# Sequential edits to a minibinder against ribosomal protein bS20

Target: small ribosomal subunit protein bS20, from Bacteria.

Target sequence: MARRHKSAMKRMRQEQKRHLRNVSVKSSLKTFAKHVERFVDQKDVSHAETMLRKAMSAFDKAAGKGIIHPNKAARKKAALSRKVHALQRGA

Starting minibinder sequence: MEEEFRDLSEFFLKEGSEIAEATDDEEFKERFSSLAEKFEEAESEEEVVEINDAFFDLLLALQ

Modelled complex:
């Protein structure tokens, strides 16, 4: 029931709060990455560079909080950086 | 302004709204409401970019 979802979450345990934070942060990292890729697809070098900078900062902050492993953050940042640099060379 | 920056704000509004309804963290609710209002009033790409940074930091601060 829709009422149960809202009511059941009103007084969440600390474990559930930490899980909700982690899920939300991880989901936002995926969205940052999506928008970097969309600017790359559009051949928009300037905005791709701006969004890449924001995405890399977000990955670093999440890793610093222990939400994602630093190695995973490094791999994701490298993959996005490679796409933007390829755009810069191919333009 | 590029649609991607506004799309990111709308993503944060959706995620933050769901959290605000579920949480008992009054500071989160207050900061989220303030950022949502700032986004509604934002007129430049620079403002939206700063608001998105603040939304992300708010999610990181959730306890």
């Amino acid at each position: 029931m829709a009422r149960r979802h809202k009511s059941a979450m009103k007084r969440m345990r600390q474990e559930q709060k930490r899980h909700l934070r982690n899920v939300s942060v991880k989901s936002s990292l995926k969205t940052f990455a999506k928008h970097v890729e969309r600017f790359v697809d559009q051949k928009d070098v300037s905005h791709a560079e701006t969004m890449l900078r924001k995405a890399m900062s977000a990955f670093d902050k999440a890793a610093g909080k222990g939400i994602i492993h630093p190695n995973k953050a490094a791999r994701k940042k490298a993959a996005l950086s490679r796409k933007v640099h390829a755009l810069q060379r191919g333009a | 302004m590029e649609e991607e920056f506004r799309d990111l704000s709308e993503f944060f509004l959706k995620e933050g709204s769901e959290i605000a309804e579920a949480t008992d963290d009054e500071e989160f609710k207050e900061r989220f409401s303030s950022l949502a209002e700032k986004f509604e009033e934002a007129e430049s790409e620079e403002e939206v970019v700063e608001i998105n940074d603040a939304f992300f930091d708010l999610l990181l601060a959730l306890q």

No laboratory measurements were made; the structures and the binding outcomes alike are computational predictions.

## 1. E4→L with D53→I

The starting design served as the first current lead. Binder residue E4, in helix 1, lay against target residues H35, R38 and F39, with a salt bridge to R38 and a hydrogen bond to Q42. Binder D53, in helix 3, paired with target K54 through a salt bridge. Both acids were replaced by hydrophobic residues.

Following E4→L and D53→I, the target was predicted to be bound less well than by the current lead, which was kept. L4 touched only H35, while I53 rested on F32 and K54. Binder E2 also lost its contacts with F39 and H47. A likely reason is that neither new side chain can form a salt bridge with a basic residue, though the pair does not show which loss mattered more.

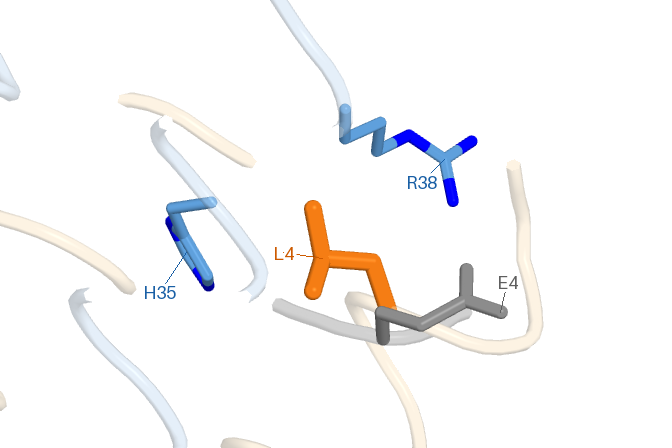
Close-up of E4→L, with the old side chain in gray laid onto the new pose, the new one in orange, and target residues H35 and R38 in blue. Here and below, any dashes link polar atoms that lie close in one sampled model; a bond that most other predictions lack is treated as absent in the text.

## 2. L8→I with E45→T

Binder L8, in helix 1, sat against target T31, F32 and M51. Binder E45, in helix 3, made a hydrogen bond to H47. The edits swapped one branched hydrophobic residue for another and an acid for a small polar residue.

The L8→I, E45→T variant was built from the current lead. Toward the target, it was predicted to be the weaker binder, and the lead stayed in place. I8 kept F32 and M51 but exchanged T31 for H35, whereas T45 had no lasting contact. The loss of the E45 hydrogen bond may have contributed, since threonine is shorter and uncharged, but the two edits were not separated.

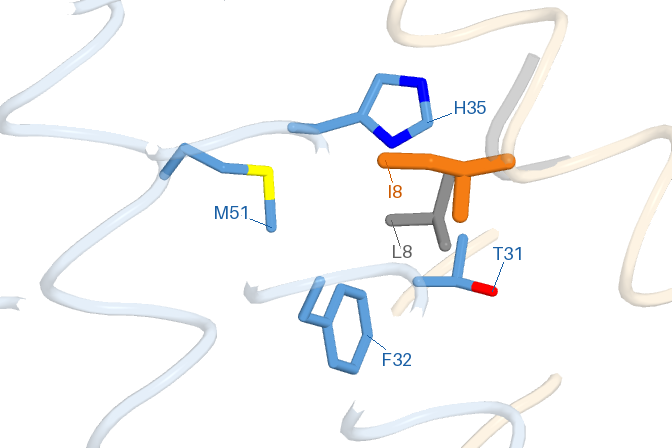
Close-up of L8→I, with target residues T31, F32, H35 and M51.

## 3. D7→E with V49→S

Binder D7, in helix 1, rested against target H35 without a salt bridge. Binder V49, in helix 3, lay against K54. The first edit lengthened an acid by one carbon; the second replaced a hydrophobic side chain with a small polar one.

Note on D7→E and V49→S: predicted binding went up, and this design became the current lead. E7 formed salt bridges with K34 and R38 and a hydrogen bond to H35, while S49 made a hydrogen bond to K54. The longer acid probably suited this basic patch better, although the share owed to S49 is unknown.

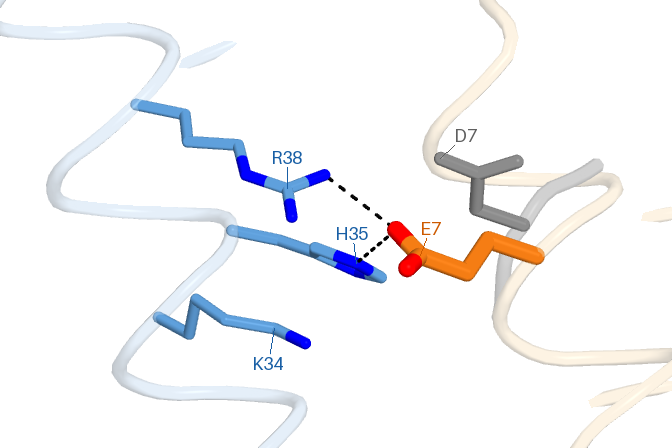
Close-up of D7→E, with target residues K34, H35 and R38.

## 4. E4→D with L59→G

In the current lead, binder E4 still lay against H35, R38 and F39 and still held its salt bridge with R38. Binder L59, in helix 3, sat against target S24. Here the acid was shortened and the leucine was reduced to glycine, which has no side chain beyond hydrogen.

For E4→D and L59→G, the model expected binding to fall, and by a large margin. The lead was retained. D4 kept H35 and the R38 salt bridge but lost F39, and G59 had only a slight contact with R21. The loss of hydrophobic bulk at position 59 is one plausible cause; the shorter acid is another.

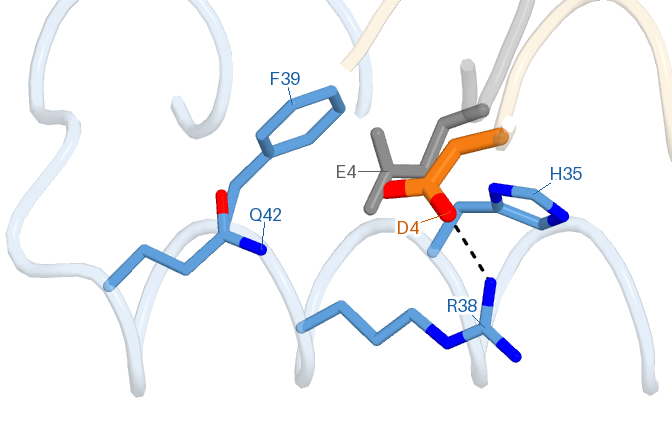
Close-up of E4→D, with target residues H35, R38, F39 and Q42.

## 5. F55→W

Binder F55, in helix 3, had no lasting contact with the target. This single edit put a larger aromatic side chain in its place.

Following F55→W, the target was predicted to be bound far less well than by the current lead, which did not change. W55 made no lasting contact either, and the only recorded difference was the loss of a salt bridge between binder D24 and target K17. That alone hardly explains so large a drop. The added bulk may have disturbed the binder itself, but the contacts cannot confirm this.

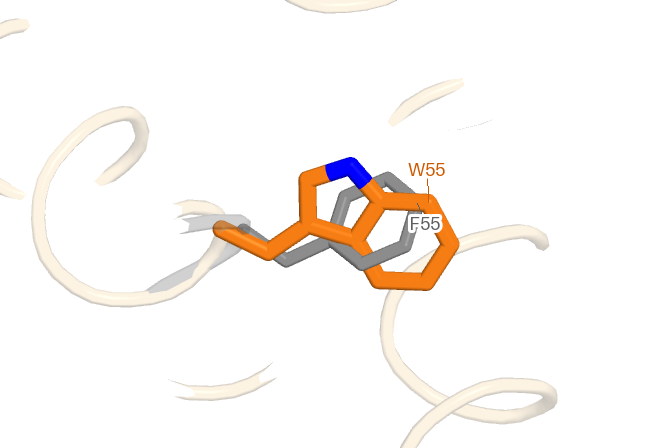
Close-up of F55→W, where no target residue is near enough to be drawn.

## 6. E7→K with F11→L

Binder E7 now held salt bridges with K34 and R38 and a hydrogen bond to H35. Binder F11, further along helix 1, lay against target S27 and S28. The edits reversed the charge at one position and replaced an aromatic ring with a smaller hydrophobic side chain at the other.

The E7→K, F11→L variant was built from the current lead. Toward the target, it was predicted to be much the weaker binder, so neither edit was kept. K7 had no lasting contact, and L11 only grazed S27 and T31. Like charges repel, so a lysine facing K34 and R38 is a probable part of the problem, but the effect of L11 cannot be separated from it.

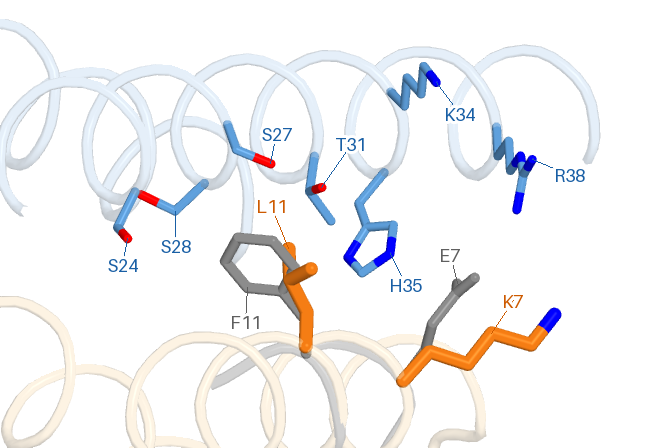
Close-up of E7→K and F11→L, with target residues S24, S27, S28, T31, K34, H35 and R38.

## 7. N52→S

Binder N52, in helix 3, had no lasting contact with the target. The edit replaced it with serine, a smaller polar residue.

Note on N52→S: predicted binding went up, and the edit was carried into the current lead. S52 came only lightly against K54. Nearby, binder S49 added a hydrogen bond from its backbone to K54, while L8 lost its contact with T31. The smaller side chain may have let helix 3 sit more favorably by K54, but these changes are modest and leave the gain only partly explained.

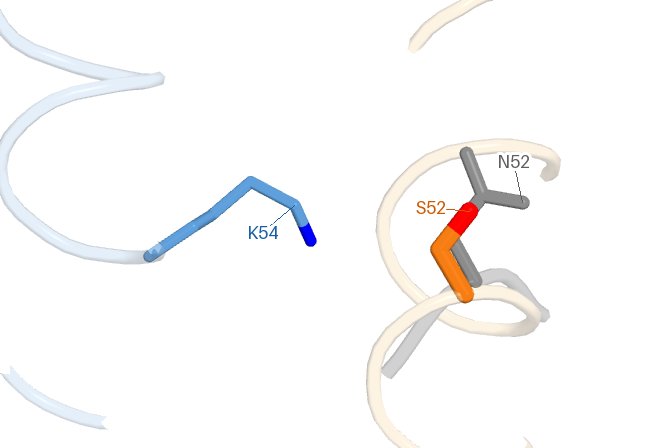
Close-up of N52→S, with target residue K54.

## 8. E4→Y with F12→I

Binder E4 lay against H35, R38 and F39 and made a hydrogen bond to Q42. Binder F12, also in helix 1, sat against target S28 and F32. The edits exchanged an acid for a polar aromatic residue and an aromatic residue for an aliphatic one.

For E4→Y and F12→I, the model expected binding to fall sharply, and the lead stood. Y4 still met H35 and F39 but lost R38 and Q42, while I12 lost all lasting contact. E2 also came away from F39 and H47. The loss of negative charge near R38 and of an aromatic ring near F32 may both have counted.

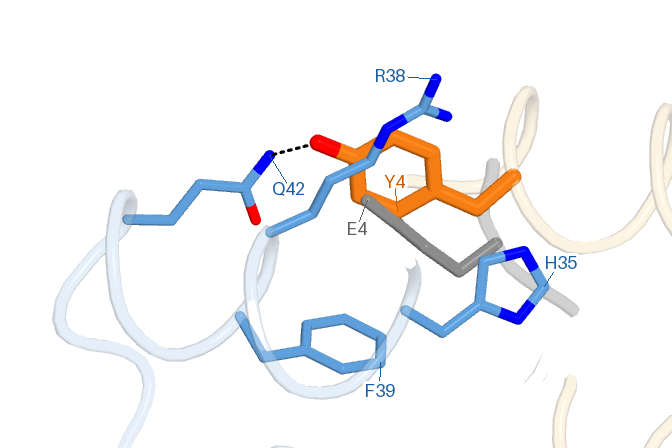
Close-up of E4→Y, with target residues H35, R38, F39 and Q42.

## 9. E15→K

Binder E15, in helix 1, made a hydrogen bond to target S24. This single edit reversed its charge.

Following E15→K, the target was predicted to be bound about as well as by the current lead, and E15 was kept. K15 gave up the hydrogen bond but lay against S24 instead. Serine is uncharged, which may be why the charge at this position mattered little.

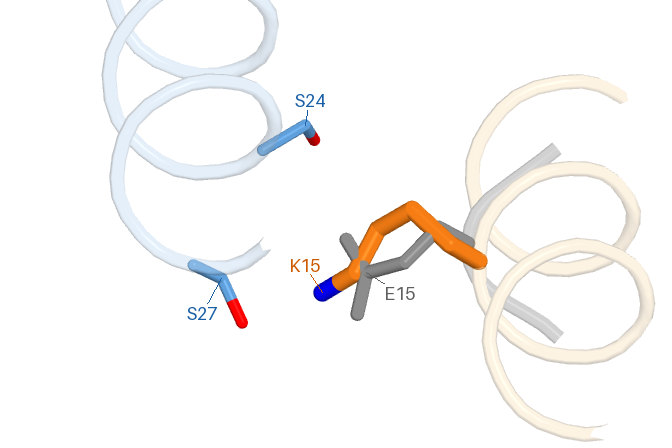
Close-up of E15→K, with target residues S24 and S27.

## 10. D53→F with L59→D

Binder D53 held its salt bridge with K54, and binder L59 sat against S24. The edits placed an aromatic residue where the acid had been and an acid where the leucine had been.

The D53→F, L59→D variant was built from the current lead. Toward the target, it was predicted to be much the weaker binder, and it was set aside. F53 gained contacts with F32 and M51 as well as K54, but D59 had only slight contacts with R21, S24 and V25, and the whole binder shifted its pose. The new hydrophobic contacts evidently did not compensate, perhaps because the K54 salt bridge and the leucine were lost together.

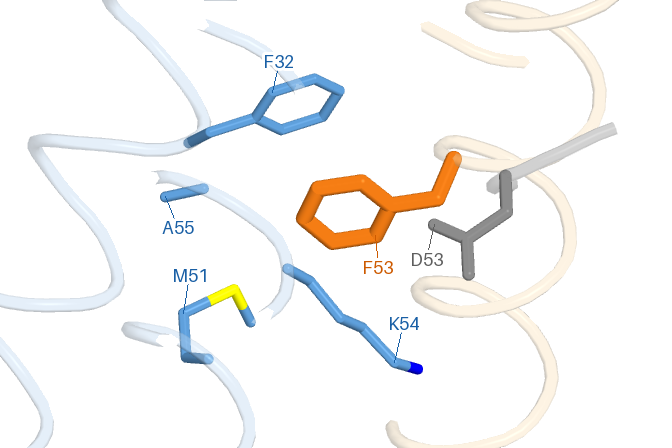
Close-up of D53→F, with target residues F32, M51, K54 and A55.

## 11. F5→L with F11→P

Binder F5, near the start of helix 1, lay against target F39, H47 and M51. Binder F11 sat against S27 and S28. Both aromatic residues were replaced, one by leucine and the other by proline.

Note on F5→L and F11→P: predicted binding went down by a large margin, and the current lead was unchanged. L5 lost all lasting contact, and P11 only brushed T31. A new salt bridge between binder E50 and K54 did not offset this. Proline fits poorly within a helix, which may have added to the loss of both aromatic rings.

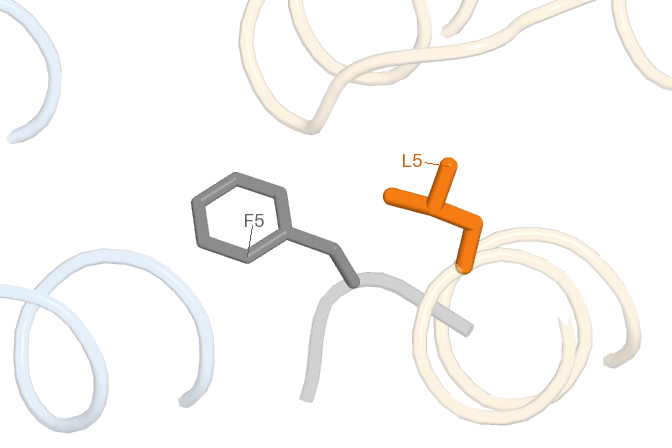
Close-up of F5→L, with the old binder laid onto the new pose and no target residue near enough to be drawn.

## 12. F5→Y with T23→V

Binder F5 again lay against F39, H47 and M51, while binder T23, in a loop, only lightly met target K17. The first edit added a hydroxyl group to the aromatic ring; the second replaced a polar side chain with a hydrophobic one of similar size.

For F5→Y and T23→V, the model expected binding to rise, and both edits entered the current lead. Y5 kept the same three target residues, and V23 made a firmer contact with K17. Retaining the aromatic ring at position 5 probably helped preserve that contact, but which edit brought the gain is unresolved.

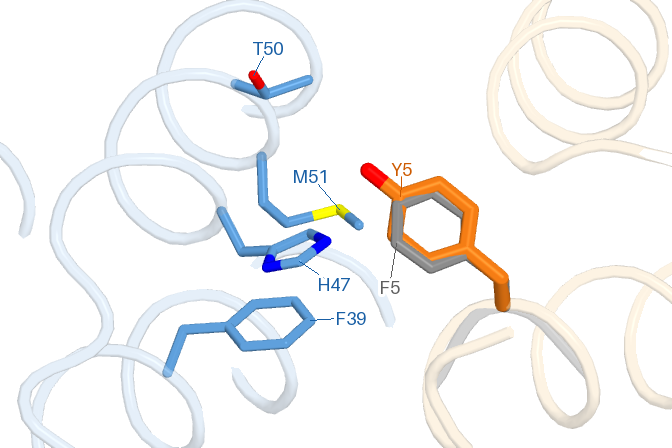
Close-up of F5→Y, with target residues F39, H47, T50 and M51.

## 13. L60→M

Binder L60, in helix 3, lay against target V25, K61 and K65. The edit replaced it with methionine, a flexible hydrophobic residue.

Following L60→M, the target was predicted to be bound about as well as by the current lead, so L60 remained. M60 kept all three contacts, added A62 and I67, and made a backbone hydrogen bond to K65. Both residues are hydrophobic, which fits the similar result, though the contacts do not show why the additions brought no gain.

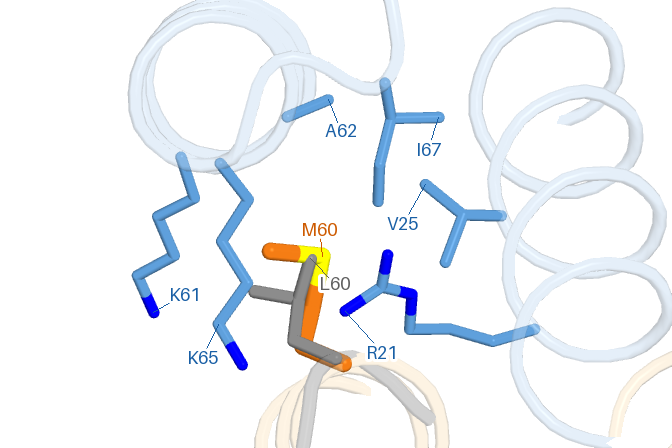
Close-up of L60→M, with target residues R21, V25, K61, A62, K65 and I67.

## 14. E2→A with Q63→P

Binder E2, in the N-terminal loop, lay against F39 and H47 but sat close to target D44, which has the same charge. Binder Q63, at the other end of the chain, made a backbone hydrogen bond to K17. Both were replaced by less polar residues.

The E2→A, Q63→P variant was built from the current lead. Toward the target, it was predicted to be neither stronger nor weaker, and it was not adopted. A2 kept only F39, and P63 rested against K17. Removing the like charge near D44 may have balanced the contacts lost, but the pair leaves this open.

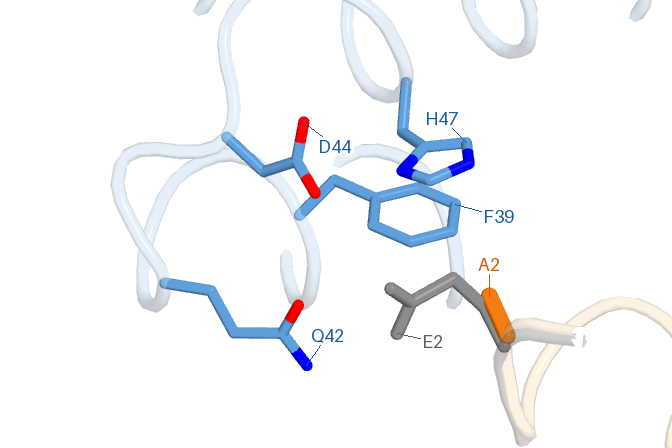
Close-up of E2→A, with target residues F39, Q42, D44 and H47.

## 15. E7→N with L59→Y

Binder E7 held a hydrogen bond to H35 and a salt bridge with R38, and L59 sat against S24. The edits removed the charge at position 7 and introduced a larger, polar aromatic residue at position 59.

Note on E7→N and L59→Y: predicted binding went down by a large margin, and the lead was kept. N7 only skimmed H35, whereas Y59 still lay against S24. Asparagine carries no charge and so cannot replace the salt bridge with R38, which is a likely part of the loss; the effect of Y59 was not isolated.

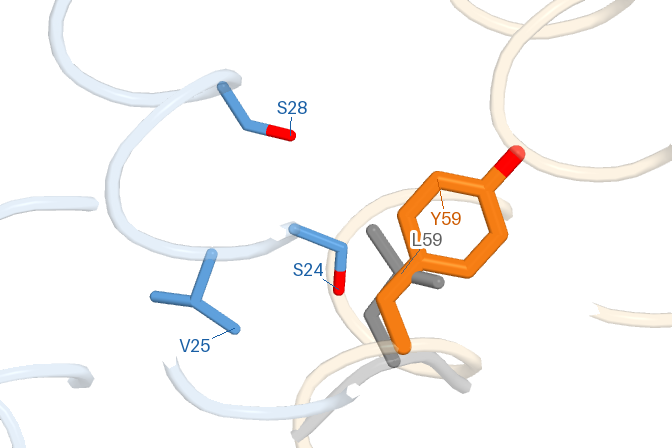
Close-up of L59→Y, with target residues S24, V25 and S28.

## 16. S49→Y with S52→D

Binder S49 made hydrogen bonds to K54 through both its side chain and its backbone, and binder S52 lightly met the same lysine. The edits introduced a large aromatic residue and an acid.

For S49→Y and S52→D, the model expected binding to fall sharply, and neither edit was kept. Y49 gained contacts with T50, M51 and K54 and preserved the backbone hydrogen bond, but D52 had no lasting contact, and E2 lost F39 and H47. The bulk of tyrosine may have been poorly accommodated here, although the contacts do not settle the cause.

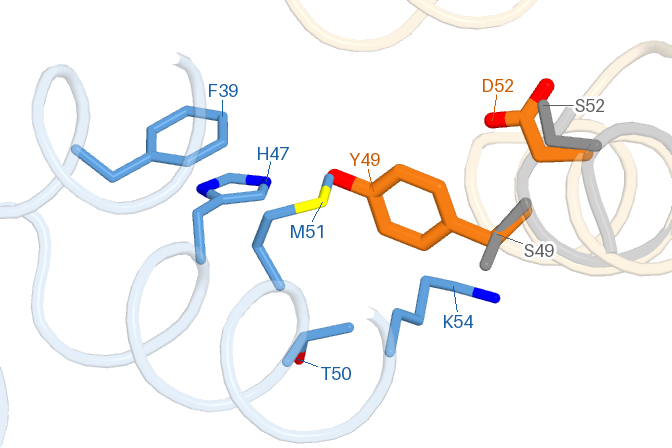
Close-up of S49→Y and S52→D, with target residues F39, H47, T50, M51 and K54.

## The best design

The best design was the lead formed by D7→E, V49→S, N52→S, F5→Y and T23→V. It was predicted to bind far better than the starting design.

Final minibinder sequence: MEEEYRELSEFFLKEGSEIAEAVDDEEFKERFSSLAEKFEEAESEEEVSEISDAFFDLLLALQ

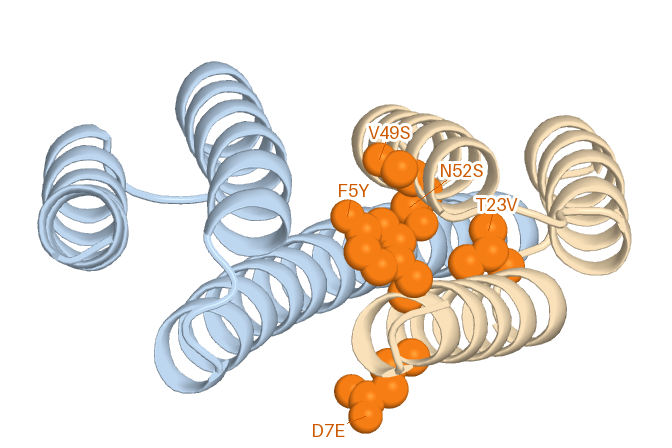
The whole final complex, with the target in pale blue, the binder in pale orange, and the side chains that differ from the start as orange spheres.

## What this target wants from a binder

The predictions favor acids facing the target's basic residues. At position 7, glutamate near K34, H35 and R38 was part of a gain, while lysine and asparagine appeared in large losses. Glutamate was also the best residue tried at position 4: leucine, aspartate and tyrosine all came with losses. Aspartate at 53 pairs with K54, and both hydrophobic replacements accompanied weaker predictions. Each of these edits had a partner, so the individual effects remain uncertain.

Helix 1 also appears to need aromatic residues. Position 5 kept its contacts with F39, H47 and M51 as phenylalanine or tyrosine, but not as leucine. Phenylalanine was favored at 11 and 12 over the smaller or helix-disrupting residues tried. Leucine was likewise favored at 8 and 59, again with evidence from paired edits only. F56, which touches V25, S28, L29, F32, A58 and K61, and D57, which pairs with K61, look important in the model but were never varied.

Near K54, small polar residues look suitable. Serine at 52 improved the prediction on its own; serine at 49 was part of a gain, and tyrosine there part of a loss. Positions 15 and 60 tolerated the single changes tried, and changing 2 and 63 together made little difference.

The main things to avoid are a positive charge at position 7, lost side-chain bulk at 59, and the assumption that more contacts mean stronger binding. F55→W is a further caution: a residue without lasting target contact can still matter greatly to the prediction.